# Side-chain replacements in a minibinder against a plant AP complex sigma subunit

The surface covered by the binder lies on the sigma subunit of an AP complex from flowering plants (Mesangiospermae). It combines a polar patch near the target's N-terminus, a largely hydrophobic helical patch, and a stretch of loop and helix near the C-terminus. All structures and binding effects described here are model predictions, not experimental measurements.

Target sequence: MISAVLVMNTQGKPRLAKFYEFRPVEKQQEIIRNVFAVLCSRPEHVSNFVDAESFFGPDARLVYKHFATLYFVFIFDGSENELAMLDLIQVFVETLDKCFRNVCELDVVFNYSKMHTILDEIIFGGQVLETSSAEVLKAVEEITKLEAASSAINLVPKSVSSWRSR

Starting binder, 70 residues: GAEEREALIAFYRQVLREAADALLSGEQAEREARDLISRLERAAREHPDDDEQLQNAFLDLYIELRDKYL

The predicted pose of the binder on its target:
Amino acid sequence: MISAVLVMNTQGKPRLAKFYEFRPVEKQQEIIRNVFAVLCSRPEHVSNFVDAESFFGPDARLVYKHFATLYFVFIFDGSENELAMLDLIQVFVETLDKCFRNVCELDVVFNYSKMHTILDEIIFGGQVLETSSAEVLKAVEEITKLEAASSAINLVPKSVSSWRSR
Amino acid sequence: GAEEREALIAFYRQVLREAADALLSGEQAEREARDLISRLERAAREHPDDDEQLQNAFLDLYIELRDKYL
């Protein structure tokens, strides 16, 4: 089971966090701080696999990927394969990069709903649903079309389009 | 340079204004936007040479607004 997905910047600020088991906000913040403390202390050339038992309990493991200005972190238990989890991070990052063309921190924050939609097509209830970025992208594009037609509230600032076009 | 930083602050102000207007209406939108922009400008003065800290402060304000009203 996947226990959490985190996206944070290089200063440890969370930009997306999904916990697949309920945790109080104070506990979530503690977890985010502890994860960042581990990540920021690692040399660049060490592996992306971390034993997470000290702060997630028995058999807890963590994999991460640094892409652009962000850390992408999956936290899971011993029922999951570490290499498969690293591949799944790659699926998430590739999908984001196709959606946003050089995905950056602002894209993650401004598109909170779409981030959760993408993540929910890959992982649902802590279980892996889809491992193909092409299939994830296809599903997300269809959902995005339906949302645009439905008059959903759009928090993406109009000025962001102008800024990105520069 | 100073011109690039001023452009960033202007962009962040506009984003906070647009977000407040999307989530709220009338005088409430104006009050929230004014409060957020005032806090942004204070953060800009506190971090005059640190665009990373300015961006963090901006994003904290944006997330606060989103979480309070959405």

Binder helix 3 runs across the polar patch (target N9, Q11, K13 and R15) and the helical patch (target E105, L106, V109, F110 and Y112). Binder helix 1 lies mainly along the C-terminal stretch, from target L155 to W163. Each step makes one or two replacements in the working design, the best binder so far, and is compared with it. Replacements always refer to binder residues.

## Step 1. N56F

N56F is flagged for a large drop in predicted affinity. Binder N56, on helix 3, hydrogen bonds to target N9, Q11 and R15 and rests against K13. The variant cannot be placed on the target with confidence. Phenylalanine has no side-chain donor or acceptor, so it probably leaves these polar groups unsatisfied while crowding them. The working design keeps N56.

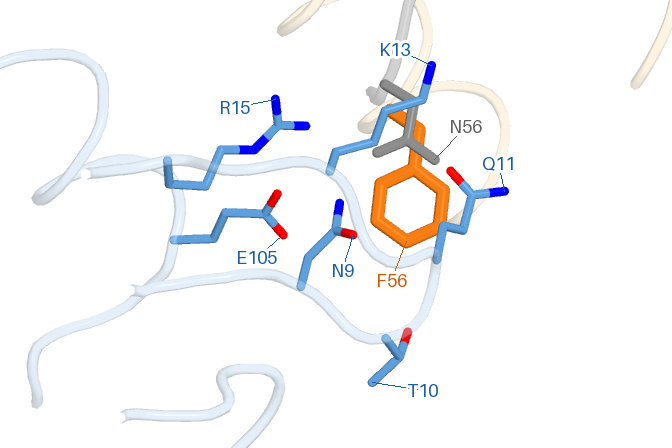
N56F among target N9, T10, Q11, K13, R15 and E105, with the old side chain gray, the new one orange and target residues blue, as in all close-ups. Throughout, dashed lines are the polar contacts of just the one model drawn; the text counts only contacts that most of the models share.

## Step 2. V15Y

For V15Y, the predicted outcome is a large loss of affinity. Binder V15, on helix 1, touches target F110 and P157, where the helical patch meets the C-terminal stretch. The tyrosine variant yields no reliable complex, plausibly because this junction has too little room for a ring. It is set aside.

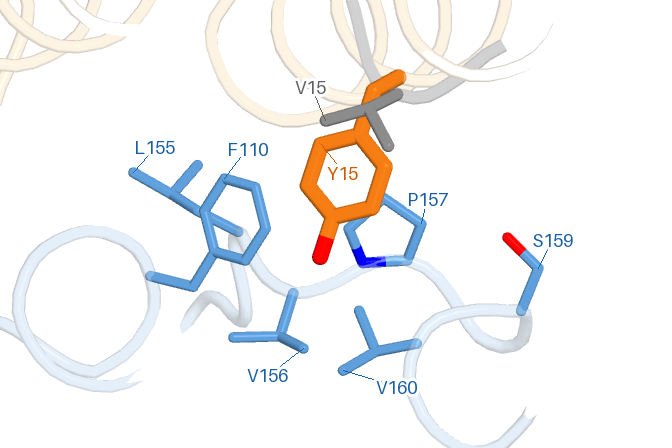
V15Y with target F110, L155, V156, P157, S159 and V160.

## Step 3. F11L and E18K

When it comes to F11L with E18K, modelled binding gets worse. On helix 1, F11 covers target S159, V160 and W163, whereas leucine reaches only W163. Binder E18 hydrogen bonds to target S159 and the backbone of K158 and S159; lysine, which cannot accept such bonds, leans on target L155 instead. Binder V15, L23 and Y62 also lose contacts. Either replacement could be responsible, and both are dropped.

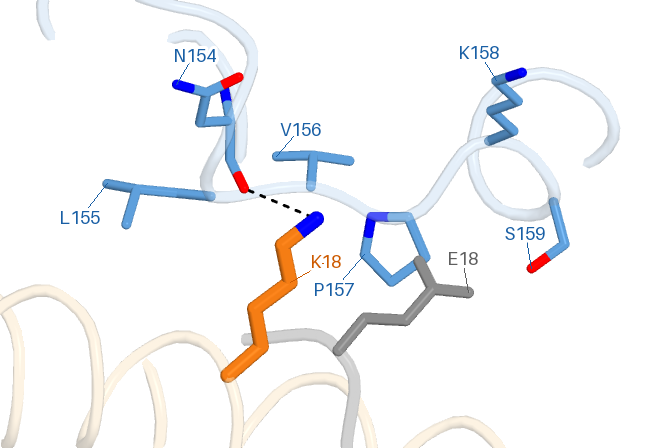
E18K beside the target segment from N154 to S159.

## Step 4. F58M

Carrying F58M, the binder is predicted to be much weaker than the working design. F58, on helix 3, lies against target F110, and with methionine the model finds no convincing binding mode. A flexible chain may be a poor substitute for a rigid ring facing another aromatic residue. F58 stays.

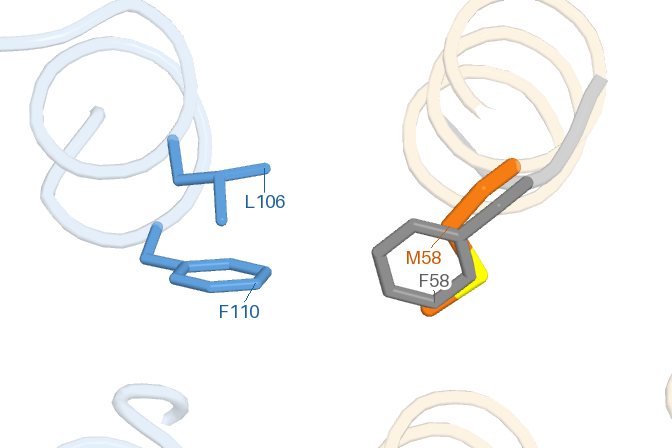
F58M near target L106 and F110, with the variant overlaid on the earlier design's pose.

## Step 5. E52R and Y62F

E52R with Y62F registers about the same predicted affinity. On helix 3, position 52 trades its hydrogen bond to target Q11 for a salt bridge with target E105. F62 keeps the ring contacts with target V109 and F110 but lacks the hydroxyl that bonded to the L155 backbone. Binder R66 also loses its bond to the target V109 backbone. Gains and losses may cancel, and the working design is unchanged.

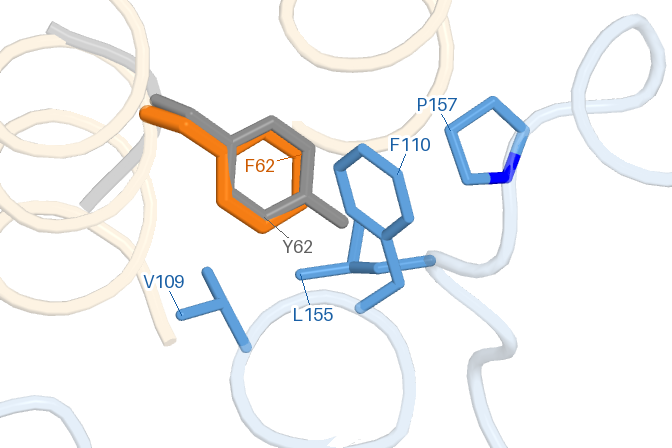
Y62F with target V109, F110, L155 and P157.

## Step 6. Y62F and R66E

The predicted result of Y62F with R66E is a large loss of affinity. Binder R66, on helix 3, donates a hydrogen bond to the target V109 backbone and lies along Y112 and L155. Glutamate is shorter and cannot donate that bond, and no dependable complex emerges. Since Y62F was tolerated in step 5, R66E is the likelier cause, although it is not tested alone. The pair is discarded.

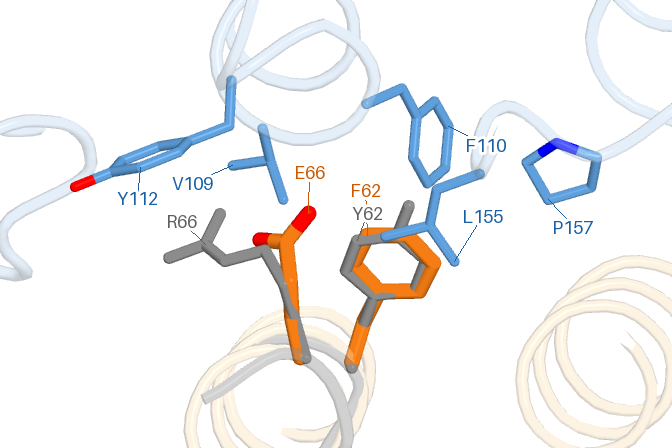
Y62F and R66E with target V109, F110, Y112, L155 and P157.

## Step 7. V15A and A29R

With V15A and A29R, modelled binding gets much worse. Alanine shortens the side chain facing target F110 and P157, while arginine adds bulk and charge on helix 2, at a position with no stable target contact. The variant's placement is uncertain, so the contacts cannot show which replacement matters. Neither is carried forward from this step.

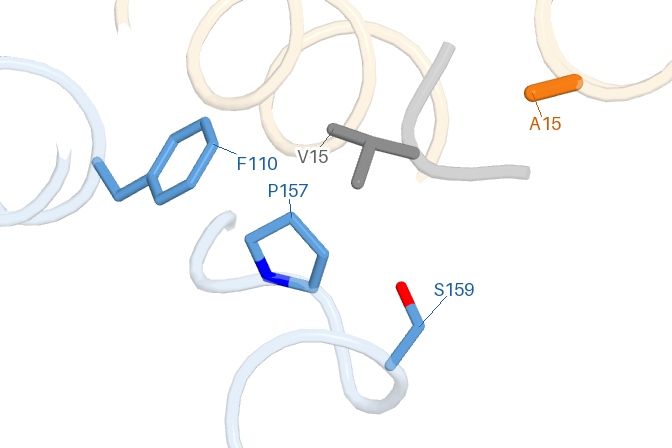
V15A near target F110, P157 and S159, with the variant overlaid on the earlier design's pose.

## Step 8. L59V and D60F

Carrying L59V and D60F, the binder is expected to be far weaker. On helix 3, L59 touches target R15, E105, L106 and V109, and D60 forms salt bridges with target K13 and R15. No trustworthy complex is obtained. Valine's shorter reach and phenylalanine's lack of charge could each contribute, and both are rejected.

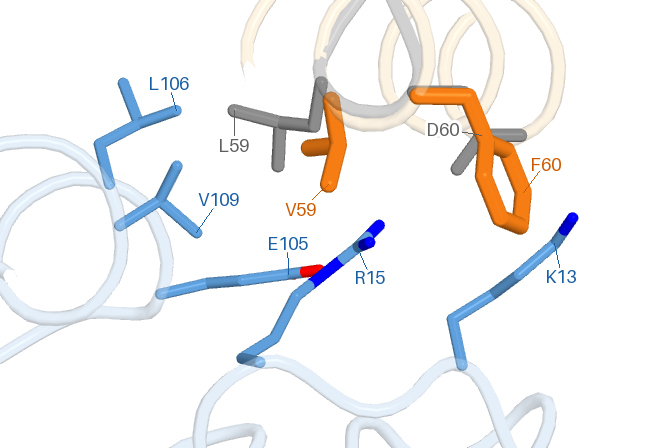
L59V and D60F with target K13, R15, E105, L106 and V109, the variant overlaid on the earlier design's pose.

## Step 9. Q14M and L70A

Q14M with L70A is flagged for lower predicted affinity. On helix 1, methionine settles against target S159, which Q14 only grazed. At the binder's C-terminus, alanine gives up the contact that L70 made with target L155. Covering a small polar serine may not repay the loss of a leucine pairing, though the effects are not separated. Q14 and L70 remain.

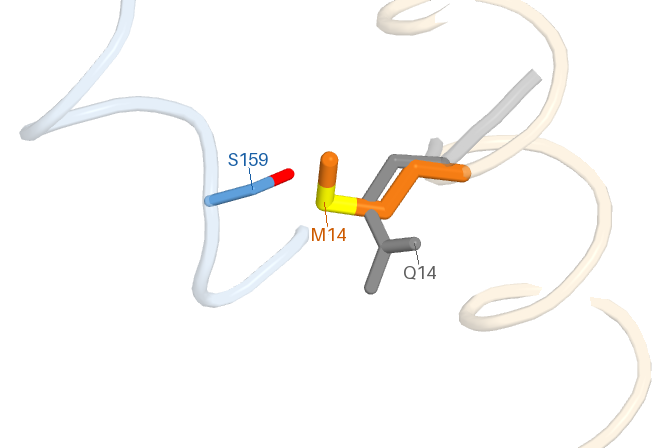
Q14M beside target S159.

## Step 10. E52F and Y62L

For E52F with Y62L, the prediction is a large loss of affinity. The replacements remove the carboxylate that bonds to target Q11 and the ring that covers target V109 and F110, and the binder is no longer placed reliably. Step 5 tolerated changes at both positions but kept a polar residue at 52 and a ring at 62, so either property may matter. The pair is not kept.

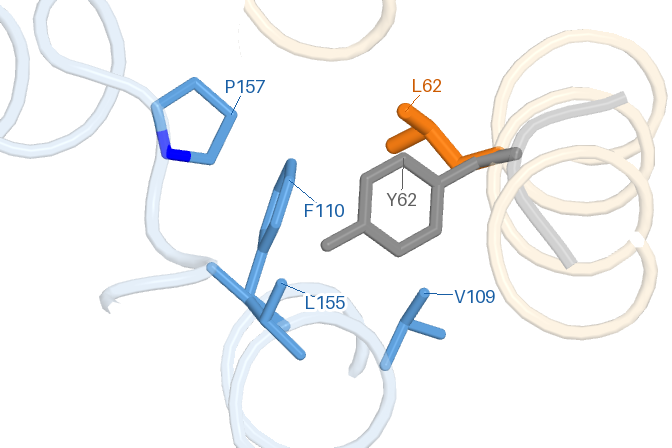
Y62L with target V109, F110, L155 and P157.

## Step 11. F11L

When F11L is made alone, modelled binding gets worse. As in step 3, leucine retains target W163 but loses S159 and V160, suggesting that the broader phenylalanine ring is needed to span this short target helix. F11L is thus enough to produce a setback like that of step 3, leaving the effect of E18K unresolved. F11 is retained.

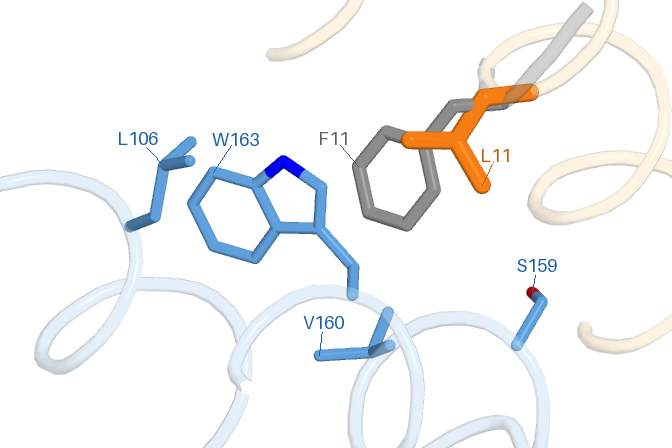
F11L with target L106, S159, V160 and W163.

## Step 12. A22K and Y62F

Carrying A22K and Y62F, the binder is predicted to be much stronger than the working design. A22, on helix 1, only brushed target N154 and L155. Lysine lies along both and hydrogen bonds to the backbone of N154 and V156, a good chemical match for a loop's exposed carbonyls. F62 keeps target V109 and F110 while giving up the bond to L155. Binder L23 gains target I153, and binder E18 loses P157.

The new bonds offer a plausible explanation, but neither replacement is tested alone, so the gain belongs to the pair. Both enter the working design.

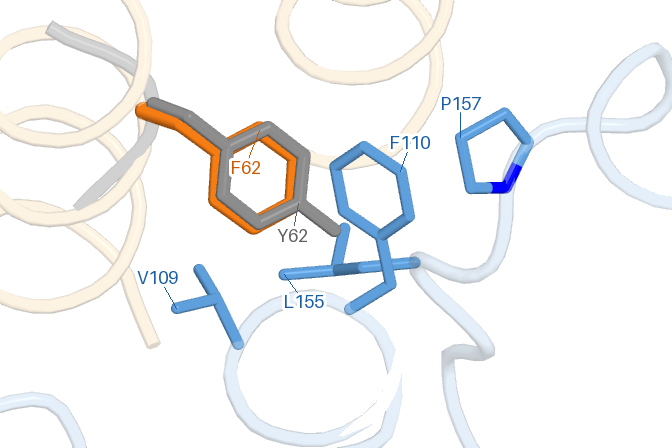
Y62F with target V109, F110, L155 and P157.

## Step 13. D60E

D60E registers a large fall in predicted affinity. Glutamate preserves the charge with which D60 engages target K13 and R15, yet the model cannot settle on a complex. The extra methylene probably displaces the carboxylate, implying that these salt bridges depend on geometry as well as charge. D60 stays.

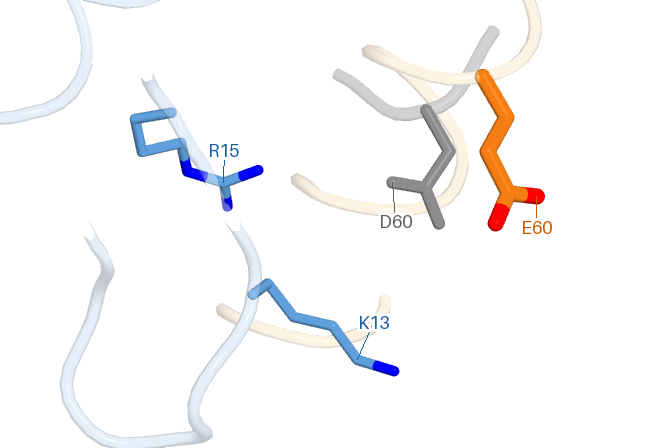
D60E with target K13 and R15.

## Step 14. A19R and L23I

The predicted outcome of A19R with L23I is a large loss of affinity. A19 lightly touched target L155, and L23 rested on I153 and L155; neither new residue holds a lasting contact. Along the same helix, binder F11 loses target S159, V15 loses P157, and E18 loses its bond to the K158 backbone. Arginine's bulk or isoleucine's branching may unseat helix 1 from the loop. Both are dropped.

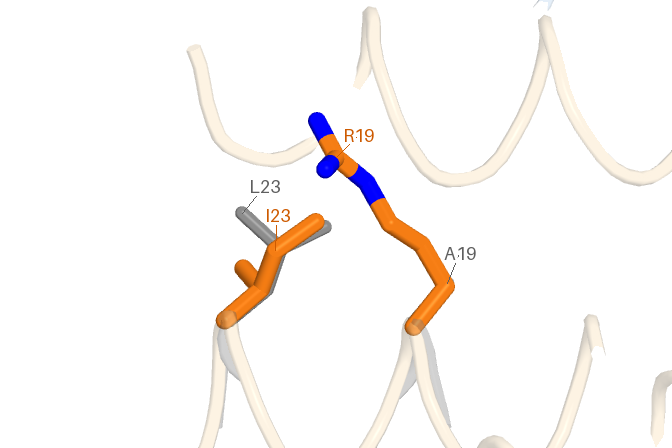
L23I and A19R, with the old binder overlaid on the new pose and no target residue near enough to draw.

## Step 15. F11S and L59F

As for F11S with L59F, modelled binding gets much worse. Serine at 11 retains only target W163, echoing the lost coverage seen with leucine. F59 keeps the partners of L59 and adds target F110, but binder Q55 loses its hydrogen bond to target E105, and E18 its bond to the K158 backbone. Both helices appear disturbed despite the added contact, and the variant is set aside.

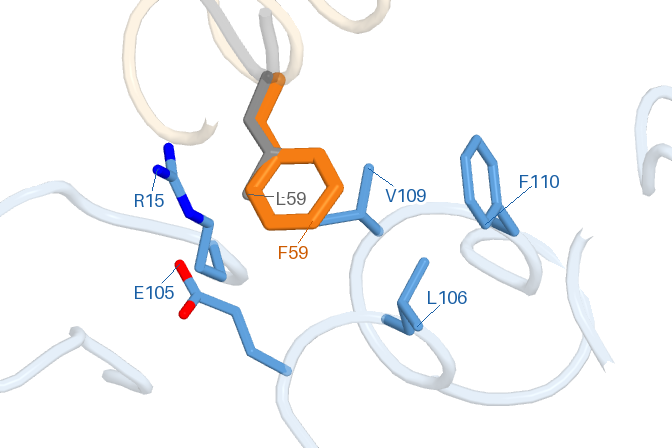
L59F with target R15, E105, L106, V109 and F110.

## Step 16. F58Y

Carrying F58Y, the binder is expected to be far weaker. The ring facing target F110 gains only a hydroxyl, yet no credible complex results. That polar group may lack room or a partner in these hydrophobic surroundings. Together with step 4, this suggests a close fit to phenylalanine, which is kept.

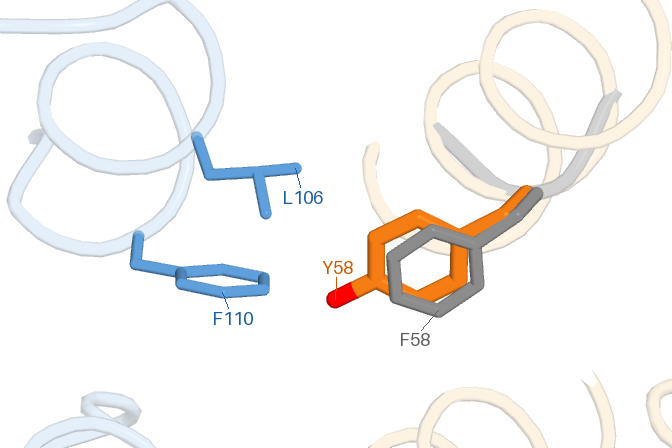
F58Y near target L106 and F110, with the variant overlaid on the earlier design's pose.

## Step 17. L8S and V15W

L8S with V15W is flagged for a large decline in predicted affinity. On helix 1, serine gives up the contact of L8 with target W163 and only skims R166. W15 touches target F110, P157 and now W163, and binder F62 gains target L155, but binder Q55 loses its bond to E105. Crowding at 15 would agree with step 2, although losing L8 may also matter. Neither is adopted.

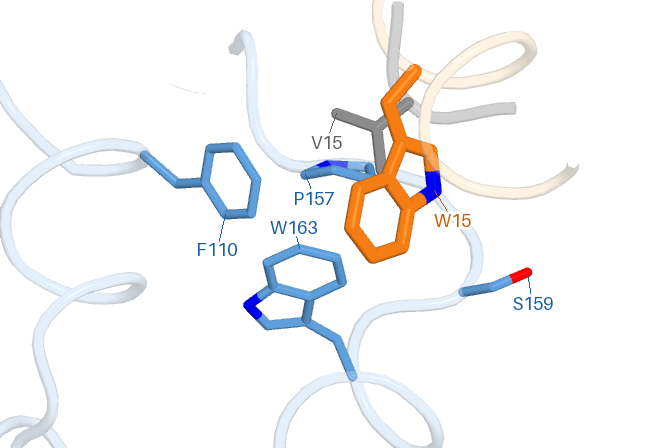
V15W with target F110, P157, S159 and W163.

## Step 18. V15A

For V15A, the predicted outcome is a gain of affinity. Alanine keeps target P157 and releases F110, while contacts appear elsewhere: binder A7 with target W163, E18 with K158, and F58 with L106. A smaller side chain apparently lets both helices settle closer. The opposite result in step 7 could reflect A29R or the absence of K22 and F62 at that point. V15A joins the working design.

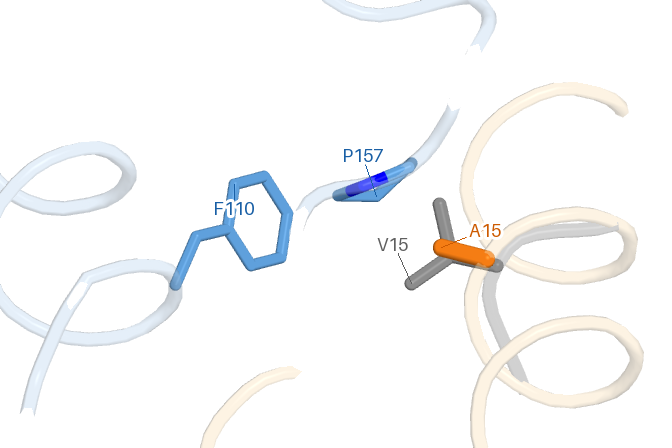
V15A with target F110 and P157.

## Step 19. L59F

With L59F alone, modelled binding gets worse. Phenylalanine touches the same target residues as leucine (R15, E105, L106 and V109), but binder Q55 loses target E105 and L106, and F58 loses L106. The Q55 hydrogen bond also broke in step 15, suggesting that the ring props this part of helix 3 away from the target. L59 is retained.

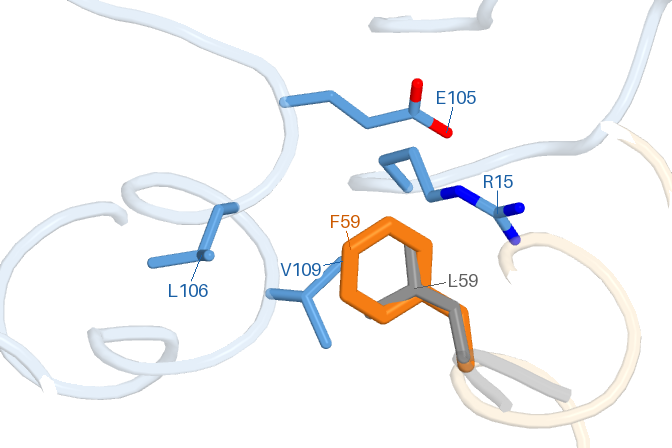
L59F with target R15, E105, L106 and V109.

## The final design and what the target favors

The best design overall carries V15A, A22K and Y62F. It is predicted to bind far better than the starting binder, with a confidently modelled interface.

Final binder: GAEEREALIAFYRQALREAADKLLSGEQAEREARDLISRLERAAREHPDDDEQLQNAFLDLFIELRDKYL

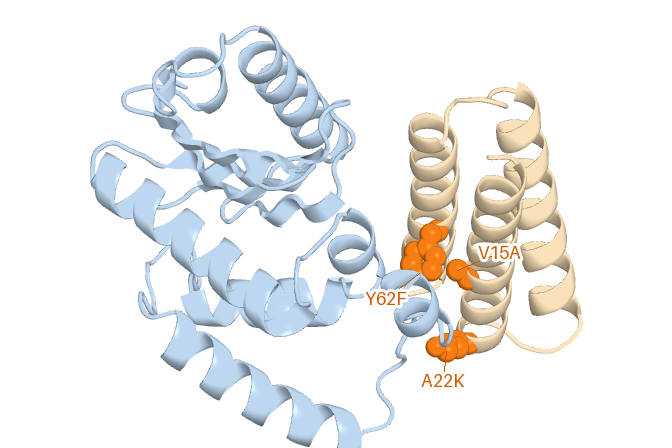
The whole final complex, with the target pale blue, the binder pale orange and side chains that differ from the start as orange spheres.

On helix 3, the predictions favor short polar side chains at the polar patch: N56 for target N9 and R15, and D60 for target K13 and R15. Over the helical patch they favor F58, L59 and an aromatic ring at 62, flanked by Q55 bonding to target E105 and R66 bonding to the V109 backbone.

On helix 1, they favor a broad ring at 11 against target V160 and W163, and a small residue at 15 facing P157. K22, introduced together with F62, bonds to the target loop's backbone, as does E18, while L8 and L23 cover target W163 and the I153–L155 segment.

The predictions argue against rings at 15, 56 and 59, smaller residues at 11, and even the conservative replacements F58Y and D60E. With less certainty, because they were made in pairs, they also disfavor an acid at 66 and A19R with L23I. On this surface, close fit and well-placed polar groups appear to count for more than added bulk.